The target was a DUF1579 domain-containing protein from Micromonospora.

Target sequence: MGDFDFFVGTWNVVNRRLRKRLVGSDEWEEFPGVSVAHGFFAGGGHFDEITFPTKGSAGATIRIFDPARQEWSIYWMSSDVGVLGQPPMVGRFVDGVGHFYADDQHEGRPVRCRFIWSGISATTARWEQAFSVDGEQTWETNWIMTFTRASED

Starting minibinder: QEFPFSEQALRLLEDFAESLLKSLRERERAGEFASEEGRRQYRQRRESLEDFLEELREYRRRR

Predicted starting complex, target first:
């Protein structure tokens, strides 16, 4: 609980995203984002909205801590979809690094999805997403967000 | 309290909060807690969510 307290506020984001996933491509795109995050439940819940101005799209994330399981559930909604994705990503932080997992699909193919939160400080953070199609033996990273806290004023 | 989010995001947050509150009430009714501290933490979380939802609804009504 309290693991996402660092994220409250406004962030400038550099996105790097793989253009084609699960085909061995190394073609990445780069685009900006702006994230605004608020906390609730005294650090047990977080909500943020990220906008991608050059793409004309946005996303929202809800993060809820389960004290009984000592785990976070992370729910994502893309503006193109309009509902929270299910199932949530589930995981926790160990030594300042968060790992979160869910089963998902990519173009109808089953994948295992992983988020990693790392590099966390008062003014920086990193998030990355990867897919595995071989039972987590190998991972293809397909989206990286580098966060820098925006000036408050 | 301010919620500087789009209307779509605010709607999503309110709907989620309502669903979570229902879930927390059901868990409290079931009474499956390992300790009294666990029970108190759940009650405090439910009450905090109730307060949060009221604030969010009031904010949205004023927009």
């Amino acid at each position: 609980m309290g693991d996402f307290d660092f994220f409250v506020g406004t962030w400038n984001v550099v996105n790097r995203r793989l253009r084609k996933r699960l085909v061995g491509s190394d073609e990445w795109e780069e685009f900006p984002g702006v994230s605004v995050a608020h906390g609730f439940f005294a650090g047990g819940g977080h909500f943020d909205e990220i906008t991608f101005p050059t793409k004309g799209s946005a996303g929202a994330t809800i993060r809820i801590f389960d004290p009984a399981r000592q785990e976070w559930s992370i729910y994502w909604m893309s503006s193109d979809v309009g509902v929270l994705g299910q199932p949530p990503m589930v995981g926790r932080f160990v030594d300042g690094v968060g790992h979160f997992y869910a089963d998902d699909q990519h173009e109808g193919r089953p994948v295992r999805c992983r988020f990693i939160w790392s590099g966390i400080s008062a003014t920086t953070a990193r998030w990355e997403q990867a897919f595995s199609v071989d039972g987590e033996q190998t991972w293809e990273t397909n989206w990286i967000m580098t966060f820098t806290r925006a000036s408050e004023d | 309290q301010e919620f500087p989010f789009s209307e779509q995001a605010l709607r999503l947050l309110e709907d989620f909060a309502e669903s979570l509150l229902k879930s927390l009430r059901e868990r409290e009714r079931a009474g499956e807690f390992a300790s009294e501290e666990g029970r108190r933490q759940y009650r405090q979380r439910r009450e905090s969510l109730e307060d949060f939802l009221e604030e969010l609804r009031e904010y949205r009504r004023r927009r």

All structures and outcomes here were predicted by computation, not measured in experiments.

The first trial was F5D+L13F+L20A. In the binder's opening loop, F5 lay against the target's V36, H38, F47, D48 and E49. In helix 1, L13 met target F47, and L20 met target F41 and I64. The variant was predicted to lower affinity sharply, and no reliable binding position emerged. Placing an aspartate beside acidic target residues may have hurt, though any of the substitutions could have contributed.

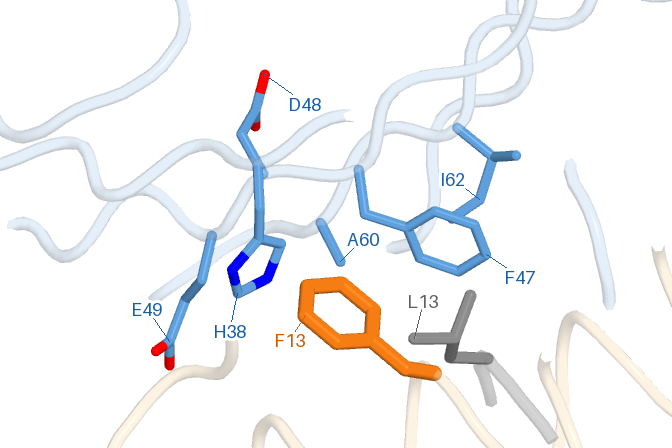
L13F near target F47 and I62, with the old side chain in gray, the new one in orange and target residues in blue. Dashes in these pictures mark polar contacts in a single prediction; only those that persist from model to model count as bonds in the text.

Next came F3Y, at a loop position with no lasting target contact. The modelled variant seemed to bind about as strongly as the starting design, which was retained. The tyrosine reached target H38, apparently to little benefit.

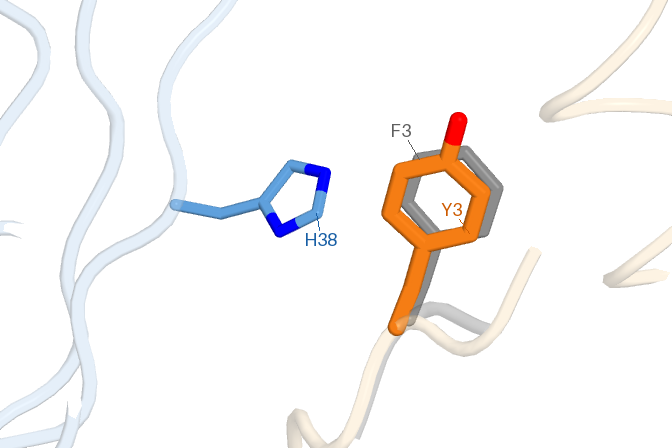
F3Y beside target H38.

In F5L+L12Y+S48K, F5 changed along with L12, which touched target M77 and L84, and helix 2's S48, which grazed target F41. The combination was predicted to be very unfavorable to binding. The binder could not be placed reliably, so lost aromatic contact could not be distinguished from crowding by the larger residues.

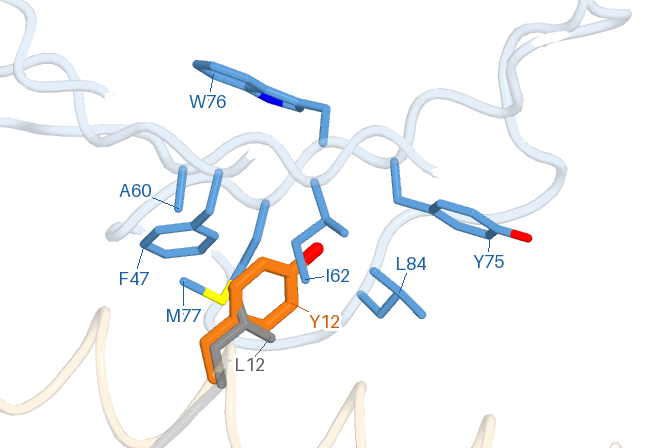
L12Y near target I62, Y75, M77 and L84.

Y42M changed a helix 2 residue that made no consistent target contact. Versus the starting design, this was predicted to be an equally good binder, and it was not kept. Methionine also stayed clear of the target, which probably explained the tolerance.

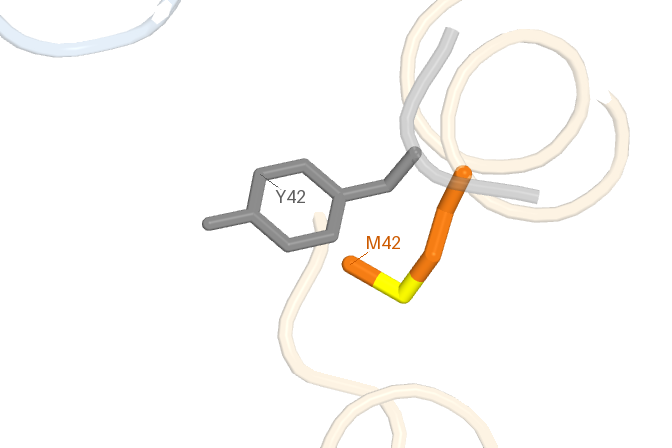
Y42M, with no target residue close enough to draw.

Q41N+R45A+L49Y altered helix 2, where Q41 brushed target P67, R45 hydrogen-bonded to the backbone of target F65, and L49 rested on target F41. The predicted effect on binding was neutral, and the starting design stayed. N41 and A45 lost their contacts, while Y49 still met target F41. The hydrogen bond seemed dispensable here, unless gains elsewhere offset its loss.

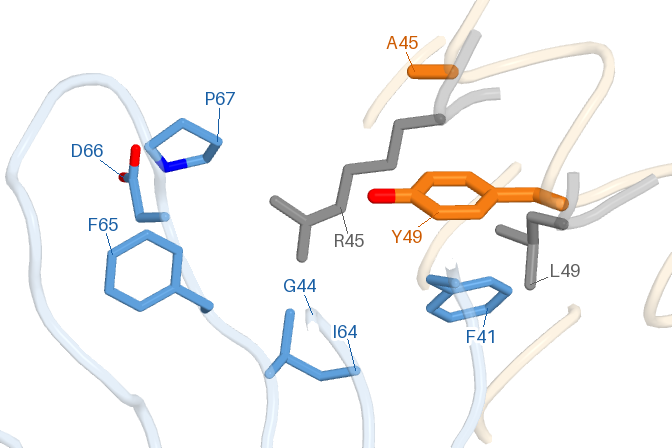
R45A+L49Y near target F41, F65 and P67.

Q8L replaced a helix 1 glutamine lying against target M77. The variant was expected to keep the same affinity and was not adopted. Leucine touched the same methionine, suggesting that extra hydrophobicity offered little there.

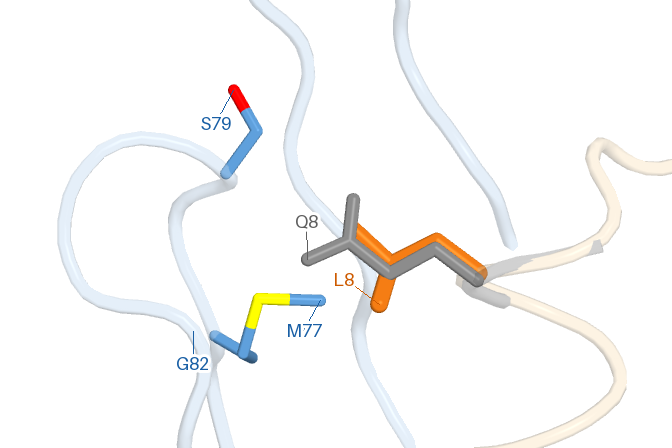
Q8L near target M77 and S79.

F5R+S48V+F52M changed F5, on the target's strands around F47, and S48, at the edge of target F41. It also changed helix 2's F52, which touched target F40. The prediction marked this variant as strongly affinity-lowering. No dependable complex emerged, and the loss of both aromatic rings was a plausible but unproven cause.

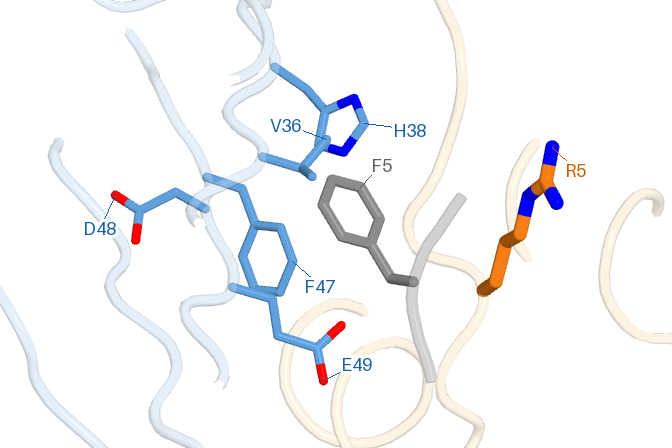
F5R near target V36, H38, F47 and E49.

L12K+R27S+S48D replaced the leucine against target M77 and L84, a helix 1 arginine without regular contact, and the serine near target F41. In the model, it seemed to bind less strongly than the starting design. Its placement was uncertain, but charges beside hydrophobic target residues may have been costly.

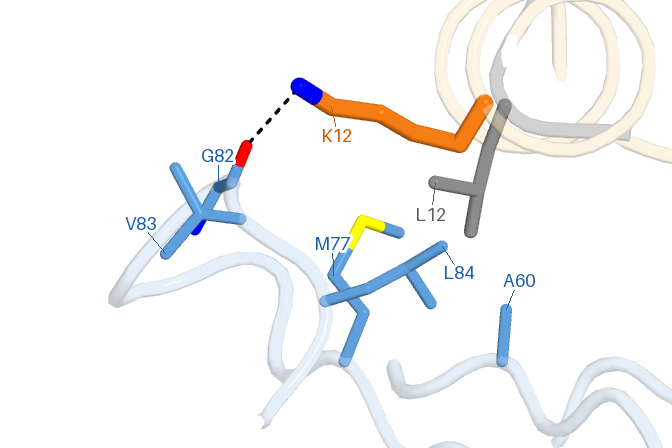
L12K near target M77 and L84.

In P4K+L20M+R45M, the loop proline had touched target H38, the leucine target F41 and I64, and the arginine the backbone of target F65. Together, these substitutions were predicted to be unfavorable. K4 only skimmed target V36 and E152, M20 kept I64 but lost F41, and M45 traded its hydrogen bond for contact with P67. Any of these losses might have mattered.

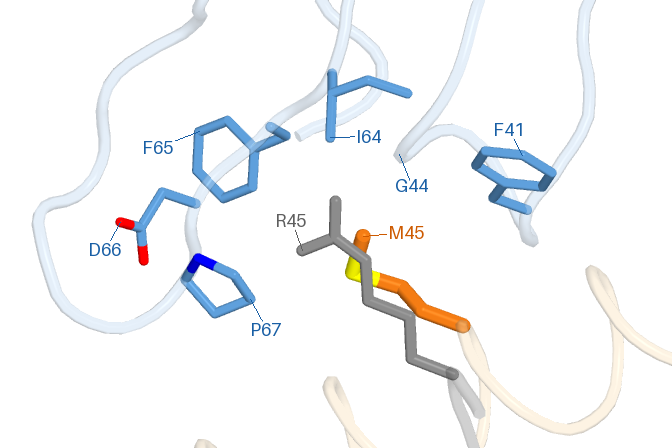
R45M near target F65 and P67.

L20Y changed only the leucine against target F41 and I64. Versus the starting design, this was predicted to be the stronger binder, and it became the best design so far. Tyrosine kept both partners, and its broad ring probably covered them better. Elsewhere, binder Q8 reached target S79, Q41 settled against target P67, and Y42 hydrogen-bonded to target D66.

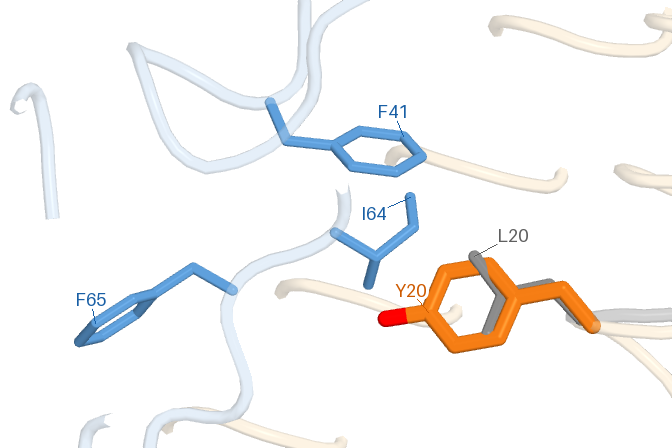
L20Y beside target F41 and I64.

On that background came A9V+R11M+L49G. In helix 1, A9 touched target F47 and E49, while R11 had no stable partner. L49 lay against target F41. The computed effect was strongly detrimental. V9 lost target F47, M11 remained unengaged, and G49 hardly reached target F41. Valine may have been too bulky, or glycine may have loosened helix 2.

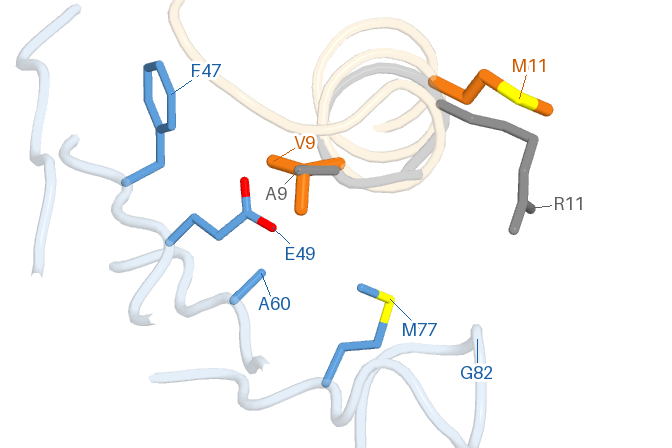
A9V+R11M near target F47, E49 and M77.

A17L enlarged a helix 1 residue with no persistent target contact. The variant was expected to match the affinity of the best design so far, and was set aside. L17 reached target F40, but binder Q41 and Y42 left the target's D66–A68 stretch, so gains and losses may have cancelled.

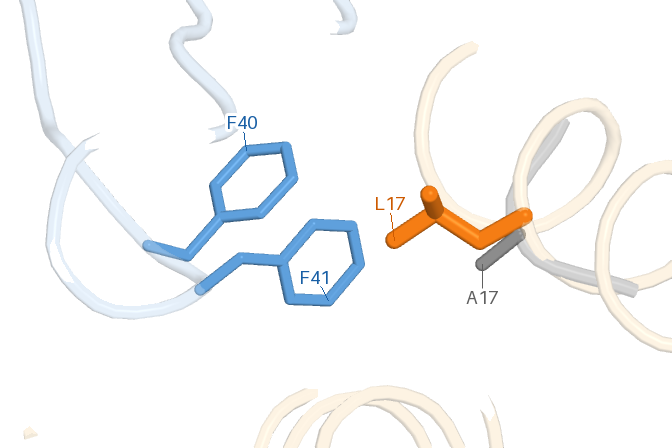
A17L near target F40 and F41.

S48I replaced the serine that now sat against target F41. It was predicted to reduce affinity greatly. Isoleucine still touched F41, while binder Q41 and Y42 lost their contacts. Similar losses had been tolerated with A17L, so the likelier explanation was that a larger side chain fitted this spot poorly.

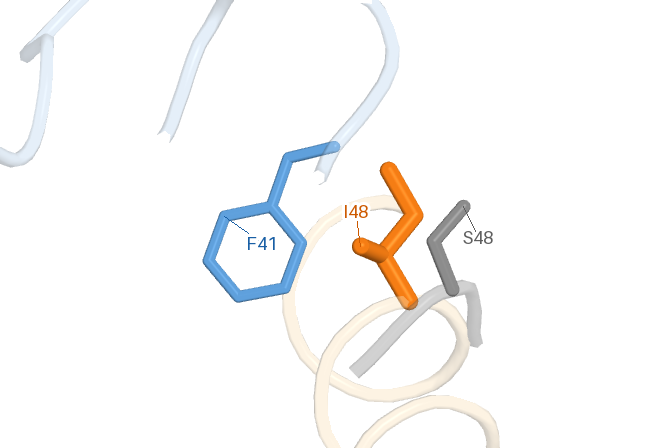
S48I beside target F41.

F5W+R45N+F52A changed the loop ring on the target's strands, the arginine touching target F41 and F65, and the ring against target F40. The modelled variant seemed to bind far less strongly than the best design so far. W5 hydrogen-bonded to the backbone of target V36 but lost D48, and A52 still touched target F40. N45 disengaged, and Y20 lost target F41. Thinner coverage of that aromatic patch may have contributed.

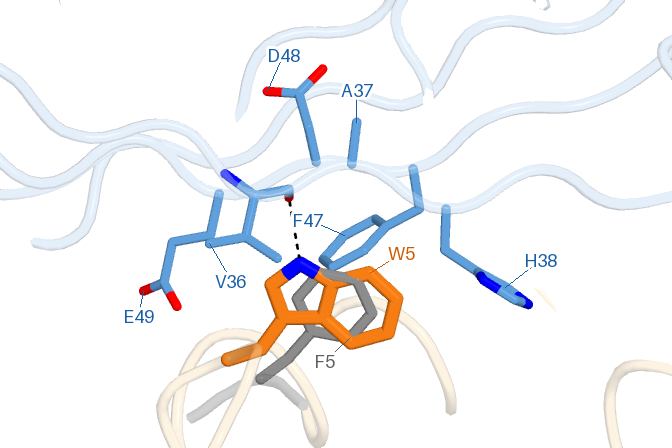
F5W near target V36, H38, F47 and E49.

F16L replaced a helix 1 ring nestled among target I62, I64, Y75 and L84. Placed in the best design so far, it was predicted to be highly unfavorable. Leucine kept I62 and L84 but lost I64 and Y75, suggesting that hydrophobicity was not enough without the ring's reach.

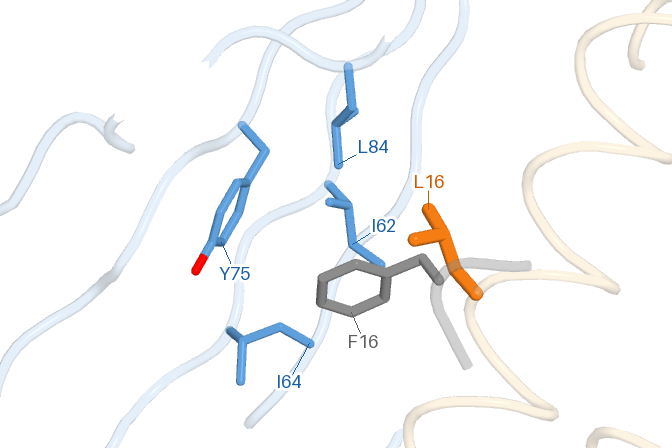
F16L among target I62, I64, Y75 and L84.

In F3Y+Y42M+L49A, F3 had no regular partner, Y42 hydrogen-bonded to target D66 and touched A68, and L49 met target F41. This variant was predicted to be the stronger binder and became the best design so far. Neither Y3 nor M42 held a contact. A49 still touched target F41, now joined by F52. Alanine may have allowed a closer fit while supporting the helix better than glycine. F3Y and Y42M had each been neutral, but only in the starting design, so the credit remained uncertain.

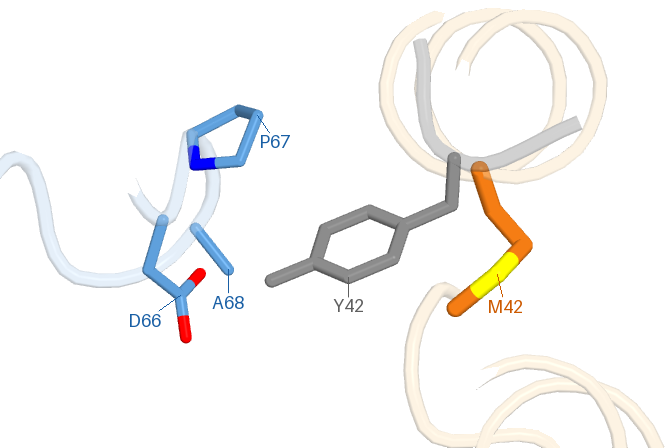
Y42M near target D66, P67 and A68.

L12V+G38L+Q41V changed the leucine against target M77 and L84, an unengaged helix 2 glycine, and the glutamine against target P67. The predicted effect was favorable, and these substitutions were kept. V12 and V41 retained their partners, while L38 reached target A68. Added hydrophobic contact or a steadier helix could have helped, though no substitution was tested alone.

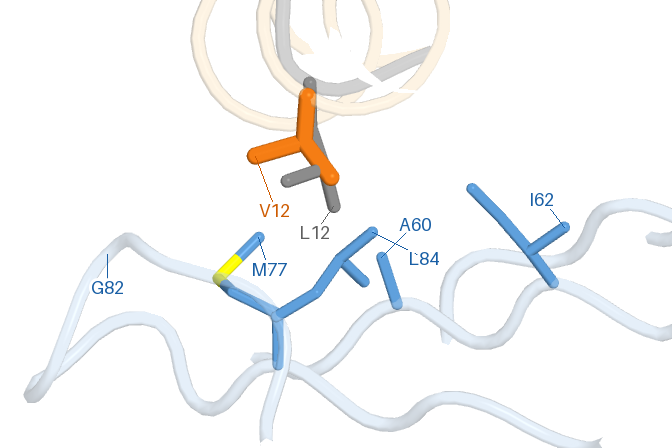
L12V near target M77 and L84.

This variant was the best overall, with a confidently modelled interface and predicted binding far better than the start. It carried F3Y+L12V+L20Y+G38L+Q41V+Y42M+L49A.

Final sequence: QEYPFSEQALRVLEDFAESYLKSLRERERAGEFASEELRRVMRQRRESAEDFLEELREYRRRR

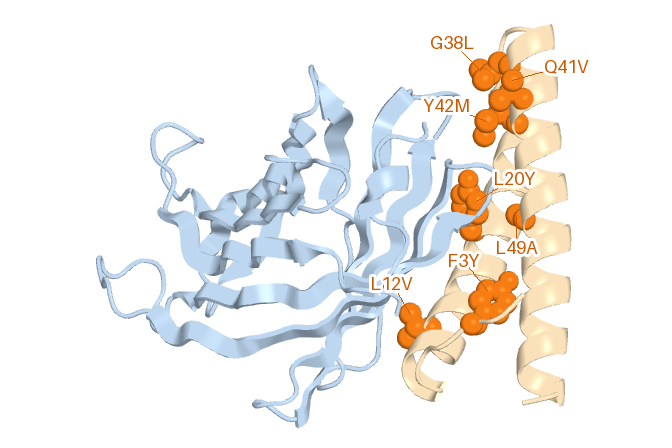
The final complex, with the target pale blue, the binder pale orange and the substituted side chains as orange spheres.

Overall, the predictions favored aromatic rings on the target's hydrophobic surface. The clearest cases were binder F16, spanning target I62, I64, Y75 and L84, and Y20, against target F41 and I64. They also favored keeping F5 near target H38 and F47, and F52 against target F40 and F41, although those rings were only replaced in combinations.

Around the rings, the favored design used small residues at binder positions 9, 48 and 49, and aliphatic ones at 12 and 13. Its L38, V41 and M42 covered target P67 and A68. Polar contacts included binder S6 with target E49, R27 with target D66, and R45 with the backbone of target F65, though none was shown to be essential.

The predictions argued most directly against shrinking binder F16 or enlarging S48. With less certainty, they also disfavored replacing F5, putting a charge or a ring at position 12, and placing glycine at 49.